# Tuning an antibody interface against a utrophin-like protein

Our target was a utrophin-like protein from Ecdysozoa.

Target sequence: QQVDGPSATTLKYQRQKDERVDVQKKTFAKWINSQLEKVTEAPISDLFTDLQDGQKLLVLLEMLCGEKVKPERGKMRVHYLNNVNKALQILEKNNVKLVNISNNDIVDGSPKLTLGLVWSIILHWQVKDVMKDMVSVDNDNNY

Starting antibody Fv, numbered sequentially along each chain: VH: EVQLQQSGTVLARPGTSVKMSCKASGYTFTKYFIHWVKQRPGQGLEWIGSIYPGDGGTNYKQKFKGKAKLTAVTSASTAYMEVNSLTNEDSAVYYCTRLDSYSGFDYWGQGTLVTVSA VL: DIQMTQTTSSLSASLGDRVTIGCRASQDVRMRLNWYQQKPDGAVRLLIYYEDDLQSGVPSRFSGSGSGTHFSLTISNLEQEDIGTYFCHQSLTKPQTFGSGTKLEIK

Structure prediction before any mutation:
């Protein structure tokens, strides 16, 4: 009757998609760890699980923008939600626009939304650094 | 319960080396830094360096680079410190301790006494 | 490097007293300021972390406070078991650094 199983083309798409997510996950973790190593903070190994309690996000944002925020150290979901909410508030304060990303999404370890959040952070601060360098070069050529 | 159990007292001659151990239990060894702290008799606490057993990464205070070597064996949940070219200045108690990112050094080993005598 | 300064090297007090031990950092430590007790037998334990948070299992008579680069450890209602040496510590940057310690004795 029914012959189940995805086609070879469908399996190829799924494999290529999984490989891209895995590359993004590792690349983003490496970038985060380059910021965390500037202070005495343990690195992350799994982006989707290691950001759930919000504590690494708060350290990261402190390094990027200087906002001092005391994290909640409790191990209950409410503590994680509060920490991530604090991180989202810092991002809003810094004009990082986040569409359809909530603290629940990060605490739940959503791959898509966690990647989206981290990408928005990288883009904002790396683009800001490039624009800052371009302004400095223009100023140096100010004759 | 988190515990850090250190190896016993060492009596050593100048110019030799000592390797001491710090066995961790009660937590995921690869998820926390292990730091080492020196205390000479009647003196305060001095940071030596750290190791992250998850990736083997190390950091040393400048004066201990080349003097101390930090390693970890994850299968045994044990961190090690080797101190080489011993002199009287190396006579101290050496502590291992765990760093939790917002809690500082939350658990300490009992210390390993190293005495270097001519 | 961040220098940690404890100007009082020793302190003598009576049972039941309120004792305050000070610590200064040479620059902002972003609340990564911790306090440790070393008992006379050498055992070290964490008392206060993140400037003013009490470690689990530590009596509530211990408290921490700070402002900028000035920090204090307070022991209310001093007890015999509080004999020891107290160290402040910054855990923000490498090399990590400690104050020189304040030895507390009971009269």
């Amino acid at each position: 009757q029914q012959v189940d199983g995805p086609s070879a083309t469908t399996l190829k798409y799924q494999r290529q998609k999984d490989e891209r997510v895995d590359v993004q996950k590792k690349t983003f973790a490496k970038w985060i760890n380059s910021q965390l190593e500037k202070v005495t903070e343990a690195p992350i190994s799994d982006l989707f699980t290691d950001l759930q309690d919000g504590q690494k996000l708060l350290v990261l944002l402190e390094m990027l923008c200087g906002e001092k925020v005391k994290p909640e150290r409790g191990k209950m979901r409410v503590h994680y939600l509060n920490n991530v909410n604090k991180a989202l508030q810092i991002l809003e304060k810094n004009n990082v626009k986040l569409v359809n990303i909530s603290n629940n999404d990060i605490v739940d370890g959503s791959p898509k939304l966690t990647l989206g959040l981290v990408w928005s952070i990288i883009l904002h601060w790396q683009v800001k650094d490039v624009m800052k360098d371009m302004v400095s070069v223009d100023n140096d050529n100010n004759y | 319960e988190v515990q850090l159990q250190q190896s016993g007292t060492v009596l050593a001659r100048p110019g030799t080396s000592v390797k001491m151990s710090c066995k961790a239990s009660g937590y995921t060894f690869t998820k926390y830094f292990i730091h080492w702290v020196k205390q000479r008799p009647g003196q305060g606490l001095e940071w030596i360096g750290s190791i992250y057993p998850g990736d083997g990464g190390t950091n040393y205070k400048q004066k201990f680079k080349g003097k101390a070597k930090l390693t970890a064996v994850t299968s045994a949940s044990t961190a090690y410190m080797e101190v080489n070219s011993l002199t009287n200045e190396d006579s101290a108690v050496y502590y291992c301790t765990r760093l939790d990112s917002y809690s500082g050094f939350d658990y300490w080993g009992q210390g390993t006494l190293v005495t270097v005598s001519a | 490097d961040i220098q940690m300064t404890q100007t009082t090297s020793s302190l003598s007090a009576s049972l039941g007293d309120r004792v305050t031990i000070g610590c200064r950092a040479s620059q902002d430590v972003r609340m990564r300021l911790n306090w440790y007790q070393q008992k006379p037998d050498g055992a070290v334990r964490l008392l206060i972390y993140y400037e003013d948070d009490l470690q689990s299992g530590v009596p509530s008579r211990f408290s921490g406070s700070g402002s900028g680069t000035h920090f204090s450890l307070t022991i209310s209602n001093l007890e015999q078991e509080d004999i020891g040496t107290y160290f402040c510590h910054q855990s923000l940057t490498k090399p990590q650094t400690f104050g020189s310690g304040t030895k507390l004795e009971i009269k």

Every structure and outcome here was computed, and none was confirmed by experiment.

## 1. VH positions 99 and 105

We began by changing VH leucine 99 to phenylalanine and VH phenylalanine 105 to leucine. This binder was predicted to stick better than the starting design and became the running best.

Leu99 had only grazed target Thr40, whereas the larger ring packed against it, a plausible source of the gain. Position 105 made no steady contact either way. Nearby, VH Ser101 gained packing on target Glu41, while VL Leu92 lost its hydrogen bonds to Thr40.

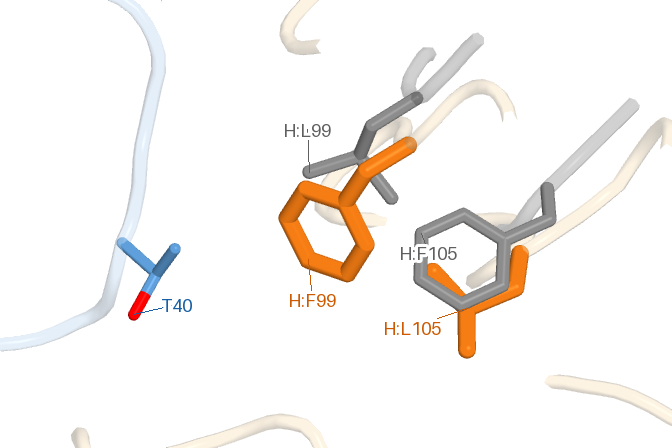
VH leucine 99 to phenylalanine and phenylalanine 105 to leucine near target Thr40, with old side chains gray, new ones orange and target residues blue. Only one of the repeated predictions is pictured each time, with dashes for its possible hydrogen bonds; the text goes by what most predictions agree on, which may be fewer bonds.

## 2. VH position 33 and VL position 52

Next came VH phenylalanine 33 to isoleucine with VL aspartate 52 to tyrosine. Per the model, these probably impaired recognition, so neither was kept.

Phe33 had covered target Thr40, Glu41 and Ala42, but isoleucine reached only Glu41 and Ala42. Neutral Tyr52 gave up the aspartate's salt bridge to target Lys70. Either loss could have mattered.

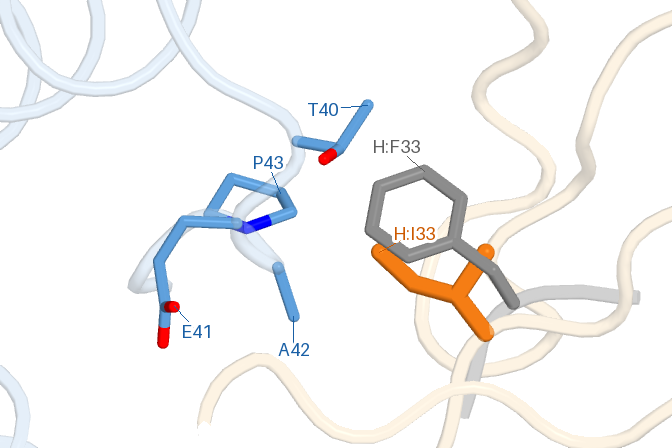
VH phenylalanine 33 to isoleucine beside target Thr40 through Pro43.

## 3. VH position 57 and VL position 94

With VH glycine 57 to lysine and VL lysine 94 to tyrosine, predicted binding was likely tighter, and this became the running best.

Where glycine had made no steady contact, Lys57 formed a salt bridge with target Glu37. Tyr94 traded a hydrogen bond to the Glu37 backbone for packing on target Thr40, which also gained a hydrogen bond from the VL Ser91 backbone. Both substitutions may have contributed.

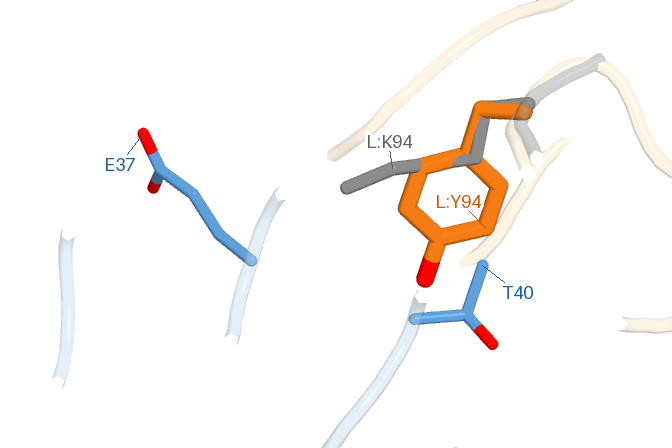
VL lysine 94 to tyrosine with target Glu37 and Thr40.

## 4. VL positions 91 and 94

For VL serine 91 to methionine plus VL tyrosine 94 to asparagine, computed affinity declined, and the running best stood.

Position 91 kept its hydrogen bond to target Thr40, which used the binder's backbone. The smaller, polar Asn94 only brushed Thr40, suggesting that the ring's packing had been useful.

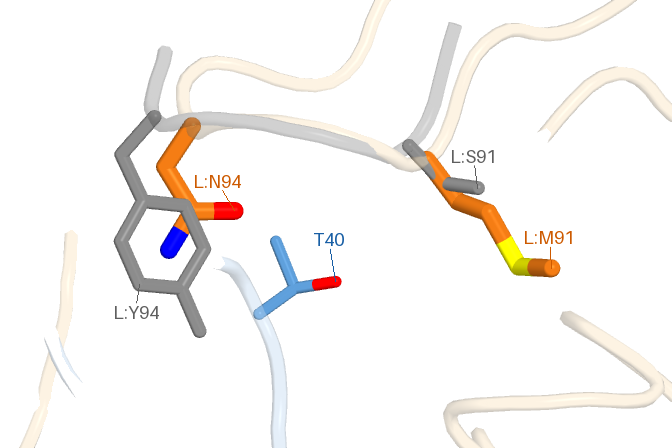
VL serine 91 to methionine and tyrosine 94 to asparagine near target Thr40.

## 5. VH position 33 and VL position 52

After VH phenylalanine 33 to isoleucine and VL aspartate 52 to glycine, the model showed a loss in affinity, and both were dropped.

Ile33 held target Ala42 but let go of Glu41, and glycine could not replace the salt bridge to target Lys70. New contacts elsewhere, including VL Met31 on target Lys68, apparently did not compensate.

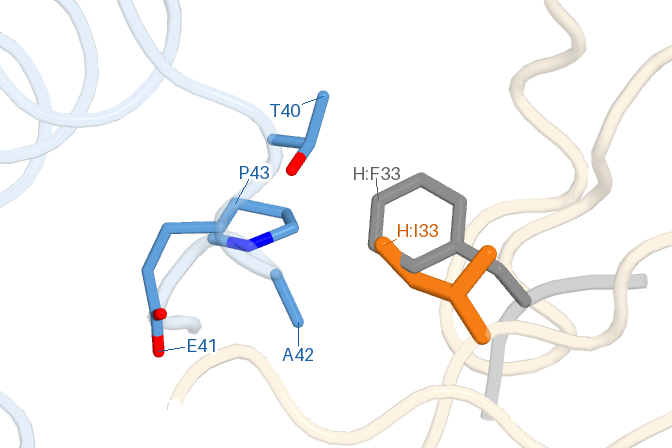
VH phenylalanine 33 to isoleucine against target Thr40 through Pro43.

## 6. VL positions 93 and 94

In predicted binding, VL threonine 93 to isoleucine with VL tyrosine 94 to glycine was a step backward, so we kept the running best.

Position 93 stayed at the fringe of target Lys38 and Thr40. Removing the ring at 94 again removed packing on Thr40, the likelier explanation.

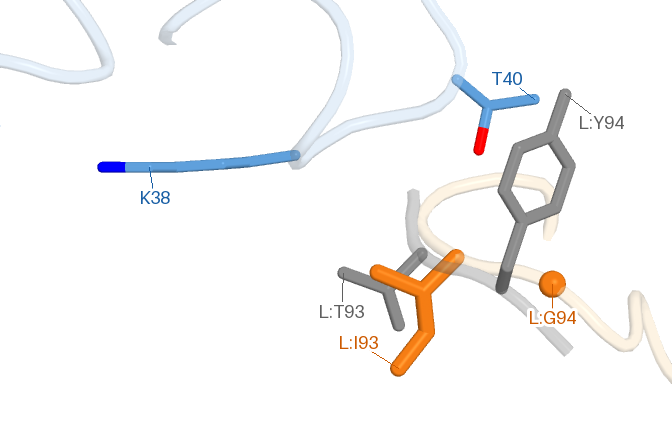
VL threonine 93 to isoleucine and tyrosine 94 to glycine near target Lys38 and Thr40.

## 7. VH positions 33 and 57

The binder bearing VH phenylalanine 33 to valine and VH lysine 57 to arginine was predicted to stick less well and was set aside.

The short valine lost hold of target Glu41 and Ala42. Arg57 kept the positive charge, yet packed on target Pro43 instead of pairing with Glu37. Conserving a charge had not conserved its salt bridge.

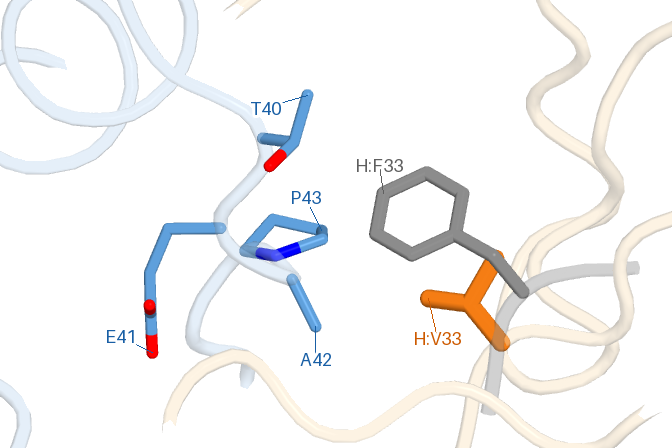
VH phenylalanine 33 to valine beside target Thr40 through Pro43.

## 8. VH position 52 and VL position 50

According to the model, VH tyrosine 52 to leucine and VL tyrosine 50 to serine probably weakened recognition. Neither was carried forward.

Leu52 still packed on target Ala42 and Pro43, but Ser50 exchanged packing on target Lys70 for a hydrogen bond through its own backbone. VH Lys57 also lost its bridge to target Glu37, so the cost may have been spread around.

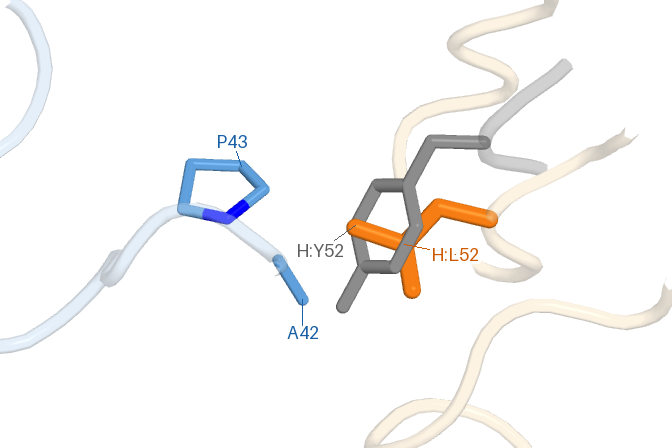
VH tyrosine 52 to leucine with target Ala42 and Pro43.

## 9. VL positions 50 and 91

With VL tyrosine 50 to leucine and VL serine 91 to threonine, modelled binding was likely looser, leaving the running best in place.

Leu50 still packed on target Lys70 and added a backbone hydrogen bond, while Thr91 preserved the bond to target Thr40. These contacts did not explain the decline.

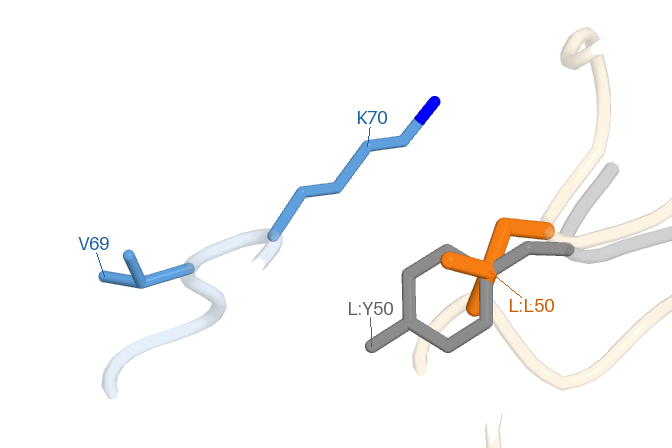
VL tyrosine 50 to leucine near target Val69 and Lys70.

## 10. VH position 100 and VL position 50

For VH aspartate 100 to serine with VL tyrosine 50 to aspartate, predicted affinity fell, and the design was discarded.

Serine surrendered the salt bridge to target Arg73. Asp50, despite its complementary charge, made only a backbone hydrogen bond to target Lys70 in place of the ring's packing. VL Asp28 also lost its bridge to target Lys68. Weaker charge pairing probably contributed.

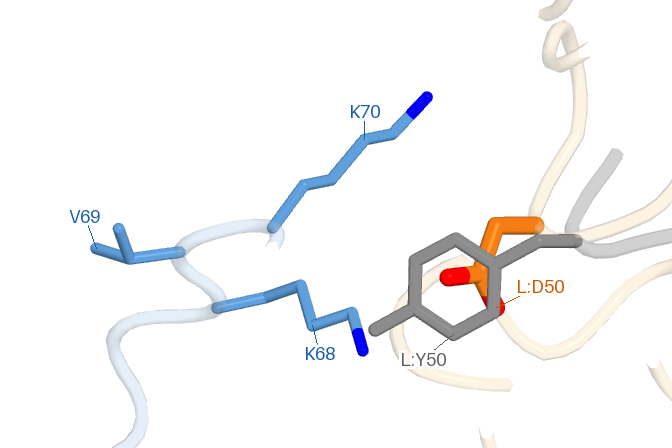
VL tyrosine 50 to aspartate with target Lys68, Val69 and Lys70.

## 11. VL positions 28 and 32

After VL aspartate 28 to asparagine and VL arginine 32 to alanine, the model showed a large loss in affinity. The running best remained.

Asp28 had paired with target Lys68, and Arg32 with target Glu62. Neither neutral replacement made steady contact, suggesting that one or both salt bridges mattered greatly.

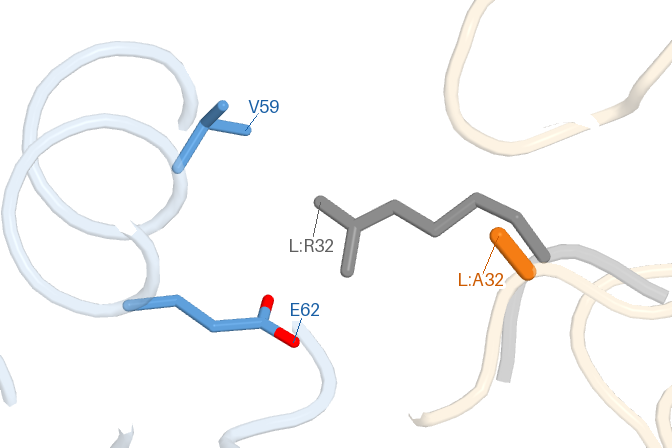
VL arginine 32 to alanine near target Val59 and Glu62.

## 12. VH positions 33 and 101

VH phenylalanine 33 to tyrosine with VH serine 101 to aspartate was a large step backward in predicted binding, and was not kept.

Ser101 had hydrogen-bonded to target Glu41. Aspartate lost that bond and put negative charge beside negative charge, which was probably repulsive. Tyr33 also lost packing on Glu41, so even an added hydroxyl may have fitted poorly.

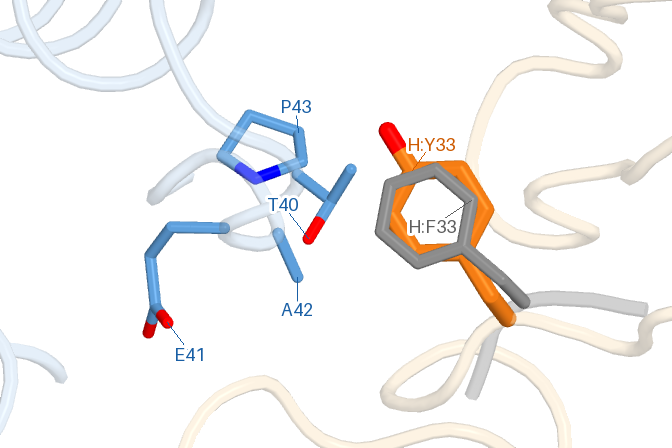
VH phenylalanine 33 to tyrosine beside target Thr40 through Pro43.

## 13. VH position 55 and VL position 96

The binder bearing VH aspartate 55 to asparagine and VL glutamine 96 to valine was predicted to stick better, becoming the running best.

Before and after, position 55 only skimmed target Pro43, and position 96 target Thr40. VL Leu92 regained a backbone hydrogen bond with Thr40, but it had also done so in weaker designs, so the cause remained unclear.

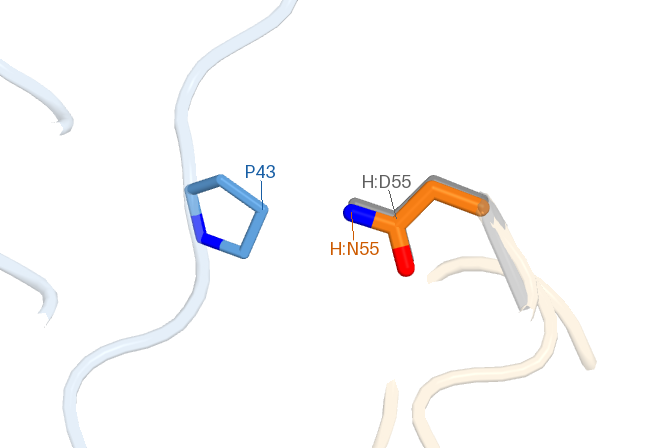
VH aspartate 55 to asparagine near target Pro43.

## 14. VL positions 32 and 94

Per the model, VL arginine 32 to glycine with VL tyrosine 94 to leucine probably impaired recognition severely, and both were dropped.

Leu94 still packed on target Thr40, but Gly32 lost the salt bridge to target Glu62, and packing on target Val39, Glu41 and Lys68 fell away elsewhere. Both designs lacking Arg32 suffered large predicted losses, implicating that residue without isolating it.

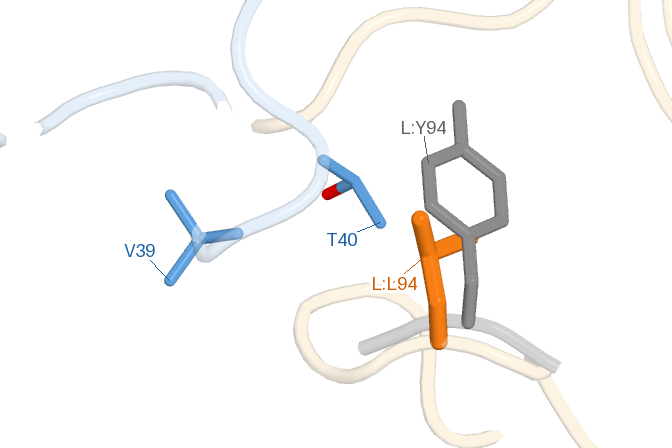
VL tyrosine 94 to leucine with target Val39 and Thr40.

## What this target wants

Design 13 was the overall best, with a confidently modelled interface and far better predicted binding than the start. It carried VH Asn55, Lys57, Phe99 and Leu105, with VL Tyr94 and Val96.

Final sequences: VH: EVQLQQSGTVLARPGTSVKMSCKASGYTFTKYFIHWVKQRPGQGLEWIGSIYPGNGKTNYKQKFKGKAKLTAVTSASTAYMEVNSLTNEDSAVYYCTRFDSYSGLDYWGQGTLVTVSA VL: DIQMTQTTSSLSASLGDRVTIGCRASQDVRMRLNWYQQKPDGAVRLLIYYEDDLQSGVPSRFSGSGSGTHFSLTISNLEQEDIGTYFCHQSLTYPVTFGSGTKLEIK

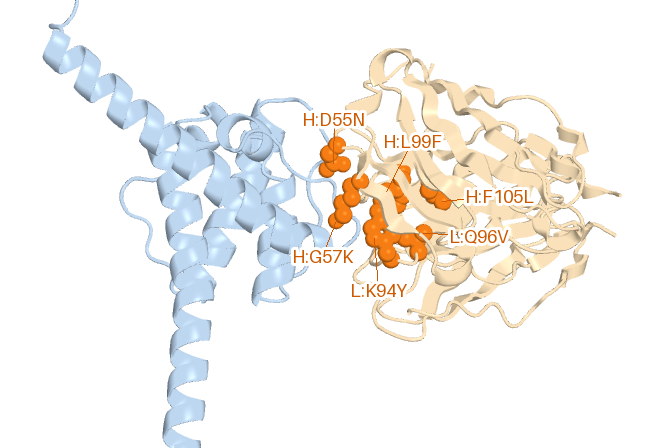
The final complex, with the target pale blue, the binder pale orange and changed side chains as orange spheres.

Because substitutions came in pairs, individual roles remain inferences. The predictions favor aromatic packing along the target loop from Thr40 to Pro43: VH Phe99 and VL Tyr94 on Thr40, VH Phe33 on Glu41 and Ala42, and VH Tyr52 on Ala42 and Pro43. Across the interface, VL Tyr50 and VH Tyr102 covered target Lys70.

They also favor matched charges: VL Arg32 and Arg30 for target Glu62, VH Lys57 for Glu37, VL Asp28 for Lys68, VL Asp52 and Asp53 for Lys70, and VH Asp100 for Arg73. Target Glu41 appears to suit a neutral hydrogen-bond donor such as VH Ser101.

The predictions argue against shrinking the rings at VH 33, VL 50 or VL 94, neutralizing salt-bridge partners, especially VL Arg32, and placing an acid beside target Glu41.